The starting design is a 118-residue nanobody directed at ribosome-binding factor A from Cardinium. Structures and binding effects described here are computational predictions, not experimental observations.

Target sequence: MVQATHAIKIKQMAKLVQRELGILFLIETARLFGGAVISVTTVDLSSDLSLAKVYLSFSLNEEQATLLQKIDGHKSTMRRLLGKRVAGKMHKIPNLKFIIDRSVMQGARVTALIDQLEAD

Starting nanobody sequence: EVQLVESGGGLVQAGGSLRLSCAASGSNFSRSVNRWYRQAPGKQRELVASIVPDGSTFYVDSVKGRFTISRDNAENTLYLQMNSLKPEDTAVYYCWDVDVVLSLKQYWGQGTQVTVSS

Residues are numbered sequentially along each chain, without an antibody numbering scheme, and all replacements are in the nanobody. Its V33 (CDR1), V52 (CDR2), and V98, V100 and L104 (CDR3) cover a helical, hydrophobic target patch formed by I23, L26 and I27. Nanobody R35 and Y37 hydrogen-bond to the backbone of target L26 and G35, respectively, while framework residues reach target L60 and E62.

## Variant 1: position 58

With F to E at position 58, in CDR2, predicted affinity comes out about even with the starting design. Glutamate lies against target A30 and R31 as phenylalanine does, although nanobody Q44 loses contact with target E62. The site apparently does not require an aromatic ring, and phenylalanine stays.

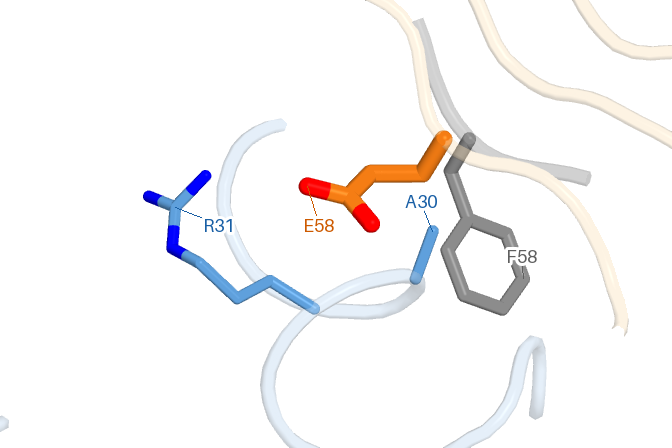
F to E at position 58 beside target A30 and R31, with the old side chain gray, the new one orange and target residues blue. In every panel, a dashed line is a polar contact in that particular model; the text counts only contacts that most of the models share.

## Variant 2: positions 35, 50, 52 and 104

Combining R to Y at position 35, S to L at 50, V to Y at 52 and L to I at 104 renders the modelled binder far less sticky. No reliable pose emerges. The original residues all face the target's helical surface between G22 and A30, so crowding is plausible, but no single replacement can be blamed.

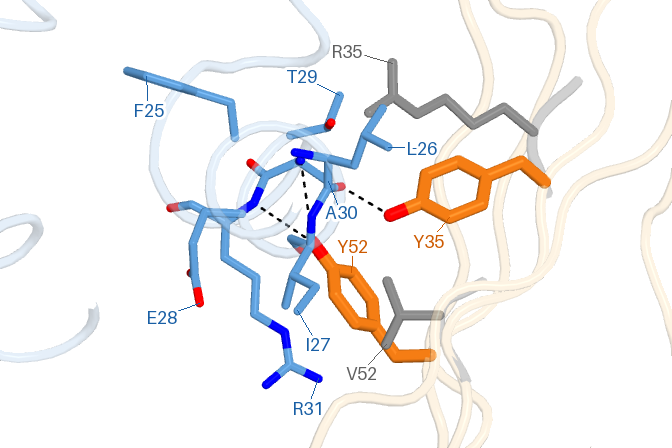
R to Y at position 35 and V to Y at 52, with target F25 through R31.

## Variant 3: position 98

For V to Y at position 98, the predicted effect on binding is, in short, much worse. Valine rests on target L26, whereas the tyrosine variant cannot be placed with confidence. A large phenolic ring probably does not fit the space valine occupies.

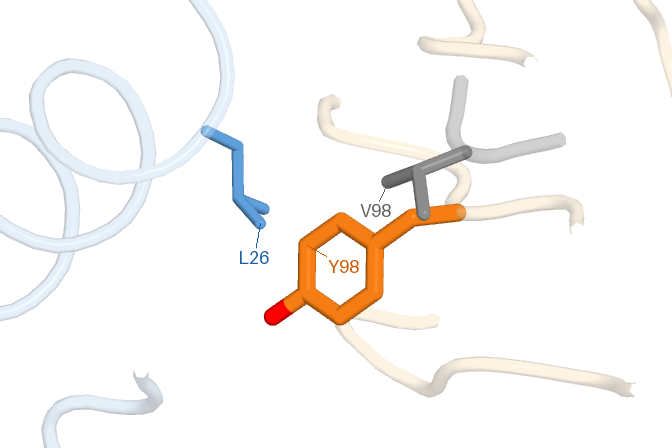
V to Y at position 98, with target L26.

## Variant 4: position 35

Replacing R with D at position 35 severely compromises predicted affinity. Arginine hydrogen-bonds to the backbone of target L26, and with aspartate the complex has no dependable pose. A short, negatively charged side chain is likely a poor match for backbone carbonyls and nonpolar neighbors.

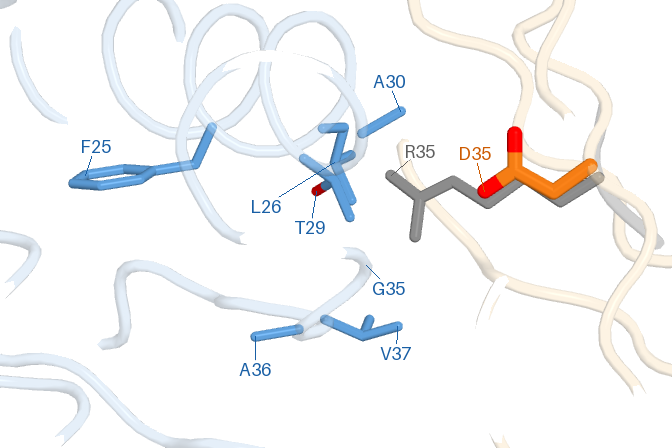
R to D at position 35, with target residues including L26, T29 and A36.

## Variant 5: position 100

The computed affinity of the variant with V to G at position 100 is roughly level with the working design. Valine contacts target I23 and L26, while glycine only grazes R19 and I23. Valine's packing seems to contribute little, but removing it offers no gain, and it is retained.

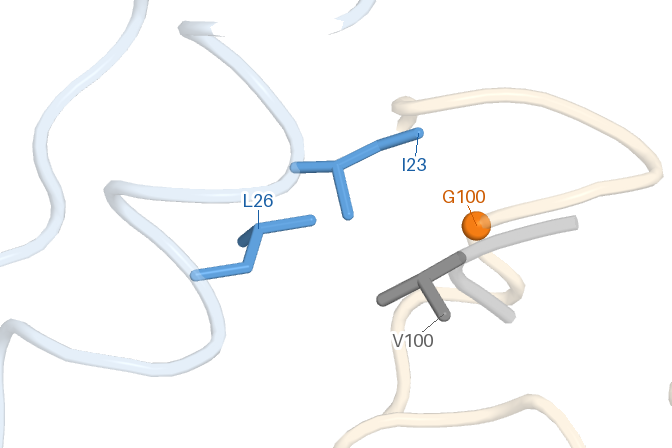
V to G at position 100, with target I23 and L26.

## Variant 6: positions 33, 35, 52 and 104

Together, V to T at position 33, R to Y at 35, V to L at 52 and L to F at 104 make the binder far less sticky in the model. The original residues surround target L26 and I27, and the variant finds no convincing pose. Tyrosine at 35 is shared with variant 2, making it a suspect, though it is not tested alone.

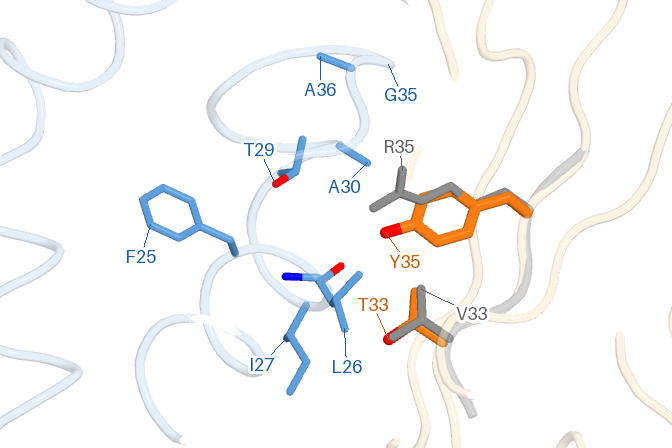
R to Y at position 35 and V to T at 33, laid onto the earlier design's pose near target L26, I27 and T29.

## Variant 7: position 100

In a word, the prediction for V to I at position 100 is better. Valine touches target I23 and L26, and isoleucine keeps steady contact only with I23. The larger hydrophobic side chain may fit that residue more closely, though the contacts do not explain the gain. Isoleucine enters the working design.

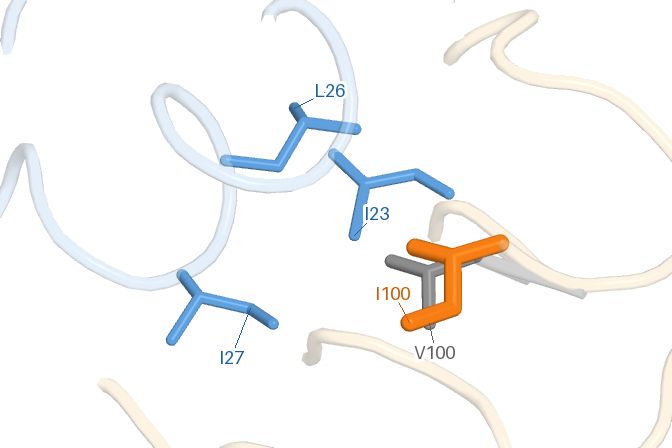
V to I at position 100, with target I23, L26 and I27.

## Variant 8: position 35

Replacing R with M at position 35 leaves predicted affinity essentially intact. The hydrogen bond to target L26 gives way to packing against T29, and nanobody W96 loses contact with target V37. Given the result with aspartate, a long, flexible side chain may matter more here than the bond or positive charge. Arginine stays.

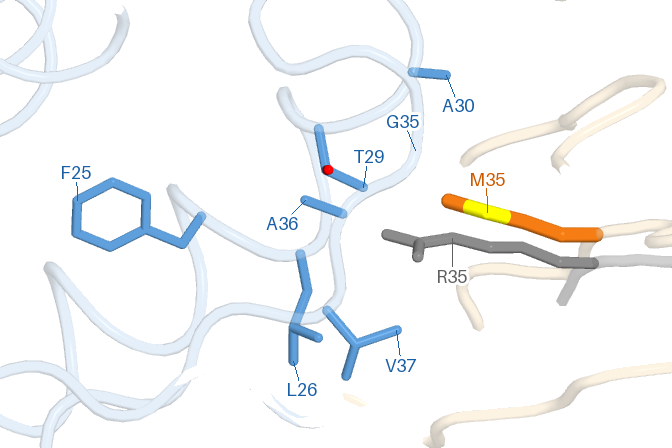
R to M at position 35, with target residues including L26, T29 and V37.

## Variant 9: positions 33, 58, 96 and 98

With V to W at position 33, F to W at 58, W to L at 96 and V to A at 98, predicted affinity falls far behind. No trustworthy pose is obtained. Residues 33, 96 and 98 all pack against target L26 in the working design, and redistributing their bulk probably spoils that fit.

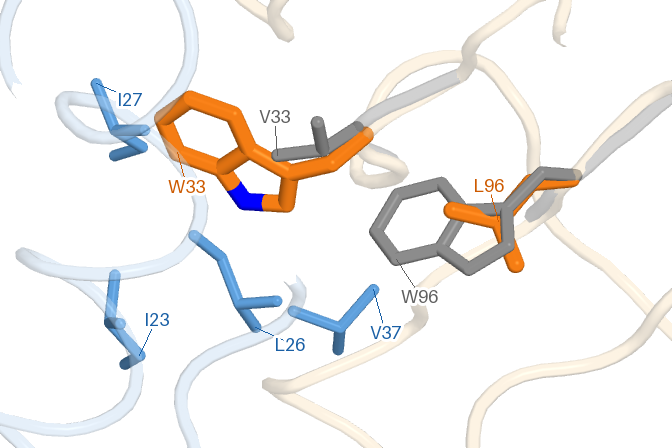
V to W at position 33 and W to L at 96, laid onto the earlier design's pose near target L26, I27 and V37.

## Variant 10: positions 50, 58, 96 and 98

The combination of S to F at position 50, F to Q at 58, W to Y at 96 and V to G at 98 is predicted to leave the binder much less sticky. F50 presses on target A30, which serine only brushes, and Y96 preserves tryptophan's contacts, but Q58 and G98 scarcely reach the target. The pose shifts, with nanobody I100 gaining target L26 and V33 losing I27. Added bulk at 50 and a cavity at 98 could both contribute.

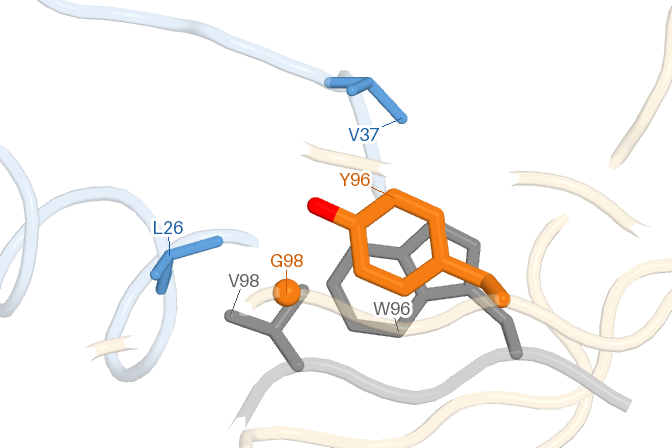
W to Y at position 96 and V to G at 98, with target L26 and V37.

## Variant 11: position 58

The modelled effect of F to H at position 58 can be summed up as better. Histidine keeps phenylalanine's packing against target A30 and R31 and adds a hydrogen bond to the A30 backbone. That bond probably accounts for the gain, since glutamate, which only packs, is neutral. Histidine is carried forward.

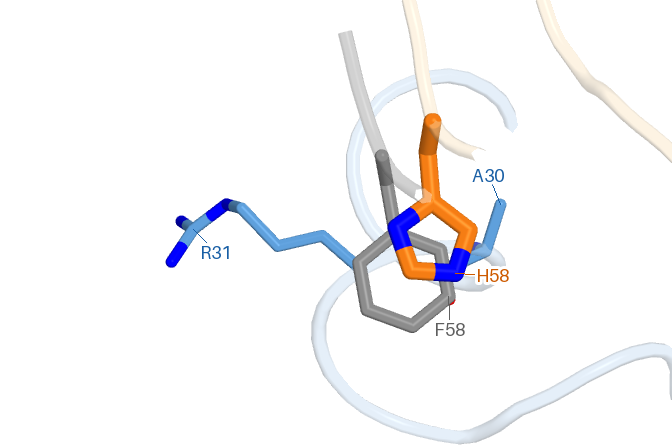
F to H at position 58, with target A30 and R31.

## Variant 12: position 98

Replacing V with T at position 98 lowers predicted affinity. Both residues contact target L26, but threonine puts a hydroxyl where valine has a methyl, a likely penalty on a hydrophobic surface. Nanobody I100 gains contact with target L26 and I27, yet loses the backbone hydrogen bond to target R19 seen in the working design.

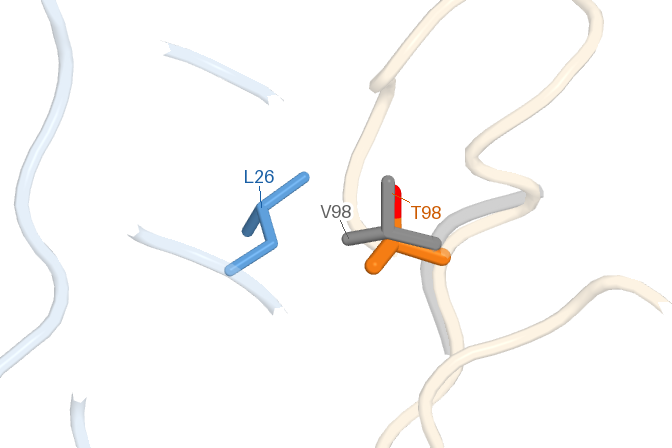
V to T at position 98, with target L26.

## Variant 13: position 35

The variant with R to F at position 35 trails the working design by a wide margin in predicted affinity. Like methionine, phenylalanine trades the bond to target L26 for packing on T29. Here, however, nanobody V33 loses target I27 and L104 loses L26, suggesting that a rigid ring pushes the surfaces apart where a flexible chain can adapt.

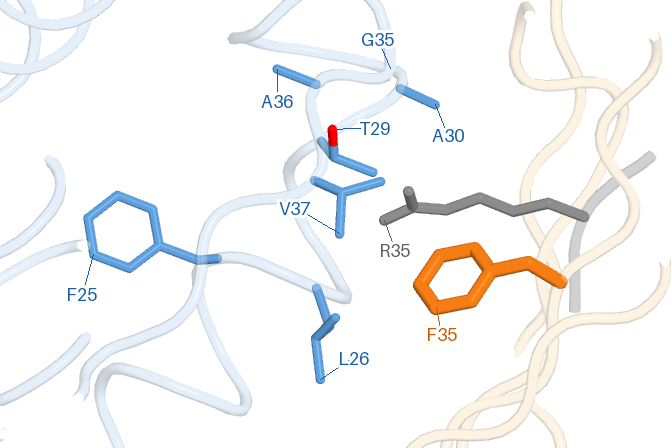
R to F at position 35, with target residues including F25, L26 and T29.

## Variant 14: position 104

In the model, L to F at position 104 makes the binder less sticky. Phenylalanine keeps target I23 and L26 but exchanges G22 for R19, while nanobody I100 gains target L26 and loses its backbone bond to R19. Leucine may better fit the shallow surface left by G22, which has no side chain.

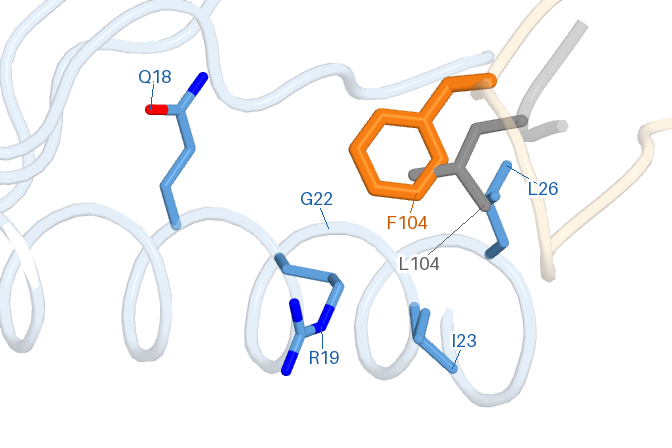
L to F at position 104, with target Q18, R19, G22, I23 and L26.

## Variant 15: positions 100, 101, 102 and 105

For I to L at position 100, V to G at 101, L to Y at 102 and K to E at 105, the predicted verdict is better. L100 keeps the backbone bond to target R19 and extends packing from I23 to L26 and I27. A second backbone bond to R19 moves from position 101 to 102, and nanobody Q106 gains a hydrogen bond to target S59. Position 105 makes no lasting contact before or after. CDR3 seems better seated, although credit cannot be divided, and all four replacements are adopted.

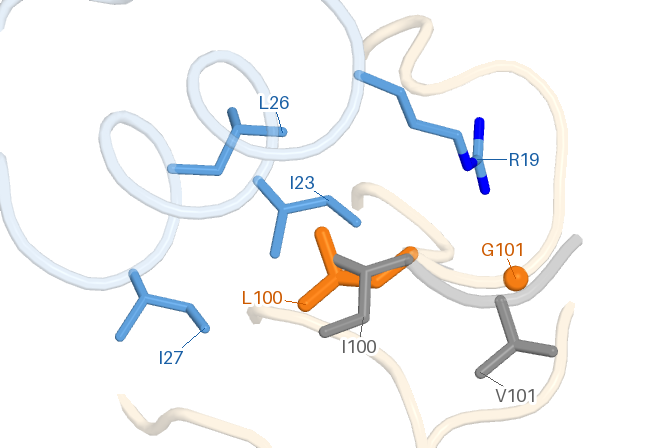
I to L at position 100 and V to G at 101, with target R19, I23, L26 and I27.

## Variant 16: positions 33, 50, 53 and 102

Introducing V to I at position 33, S to G at 50, P to L at 53 and Y to I at 102 sharply reduces predicted affinity. I33 retains target L26 and I27, but position 50 loses its faint contact with A30 and 102 its bond to R19. Position 53 stays off the interface. Nanobody R35 trades a bond to the target A36 backbone for packing on T29, while Y37 loses packing on target G35 and V52 on I27. Altered loop shapes may underlie these scattered losses.

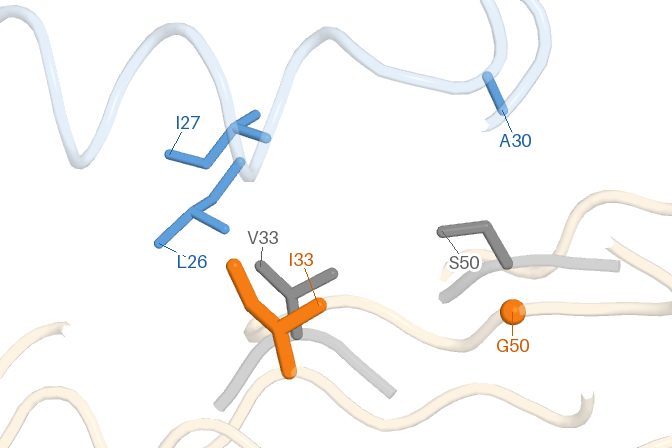
V to I at position 33 and S to G at 50, with target L26, I27 and A30.

## Variant 17: position 52

With V to I at position 52, computed affinity comes out about even with the working design. Either branched side chain rests on target I27, though nanobody R35 loses its bond to the target A36 backbone. The extra carbon appears tolerated without benefit, and valine is kept.

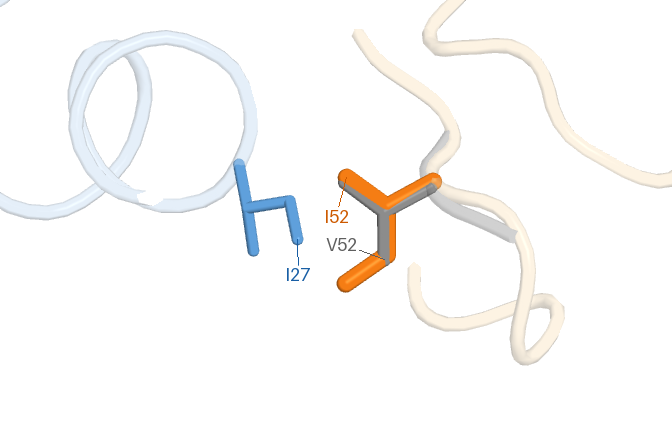
V to I at position 52, with target I27.

## Variant 18: positions 53, 98, 100 and 104

Combining P to S at position 53, V to S at 98, L to M at 100 and L to I at 104 renders the modelled binder far less sticky. Positions 98 and 104 keep their target partners and 53 still has none, but M100 loses target I27. Nanobody G101 gains a backbone bond to target R19, whereas Q44 and Q106 lose their bonds to target E62 and S59. A hydroxyl beside target L26 may again be costly, though its effect is not isolated.

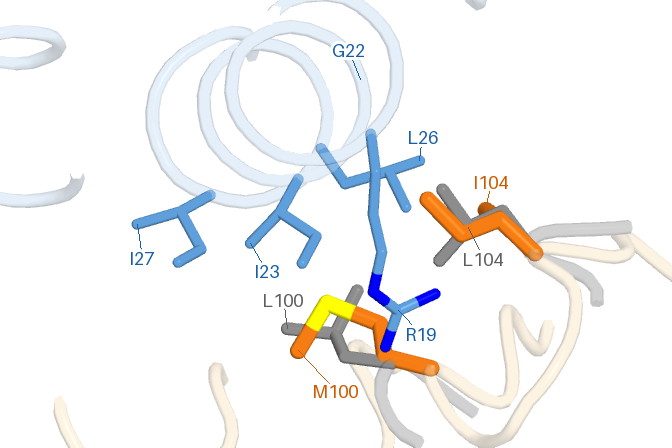
L to I at position 104 and L to M at 100, with target R19, G22, I23, L26 and I27.

## Final design and target preferences

The best design is variant 15, which differs from the start by H58, L100, G101, Y102 and E105. Its interface is modelled with confidence, and its predicted binding is far better than that of the starting design.

Final nanobody sequence: EVQLVESGGGLVQAGGSLRLSCAASGSNFSRSVNRWYRQAPGKQRELVASIVPDGSTHYVDSVKGRFTISRDNAENTLYLQMNSLKPEDTAVYYCWDVDLGYSLEQYWGQGTQVTVSS

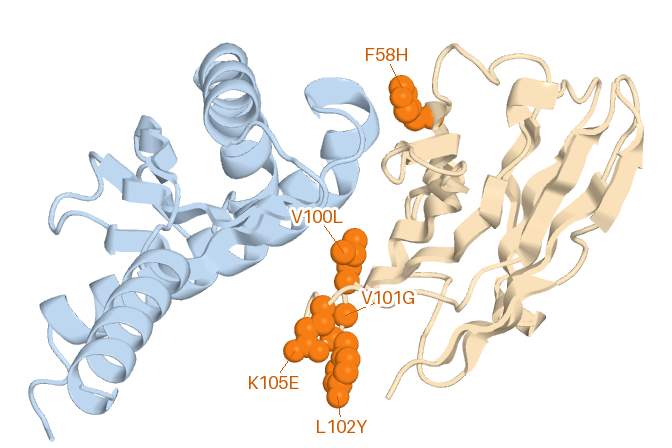
The final complex, with the target pale blue, the binder pale orange and side chains that differ from the start as orange spheres.

The predictions favor a close-fitting hydrophobic cover over target I23, L26 and I27. In the nanobody, this means valine at 33 and 98, valine or isoleucine at 52, isoleucine or leucine at 100, and leucine at 104, with W96 bridging target L26 and V37. Position 35 suits a long, flexible residue such as arginine or methionine, and 58 suits histidine, which both packs and bonds to the target A30 backbone. Around this core, the favored design has CDR3 backbone bonds to target R19 and hydrogen bonds from Y37, Q44 and Q106 to target G35, E62 and S59.

The predictions argue against aromatic rings at 35, 98 and 104, aspartate at 35, and even a small polar side chain at 98. Every variant that changes several residues of the hydrophobic cover at once is predicted to bind far more weakly.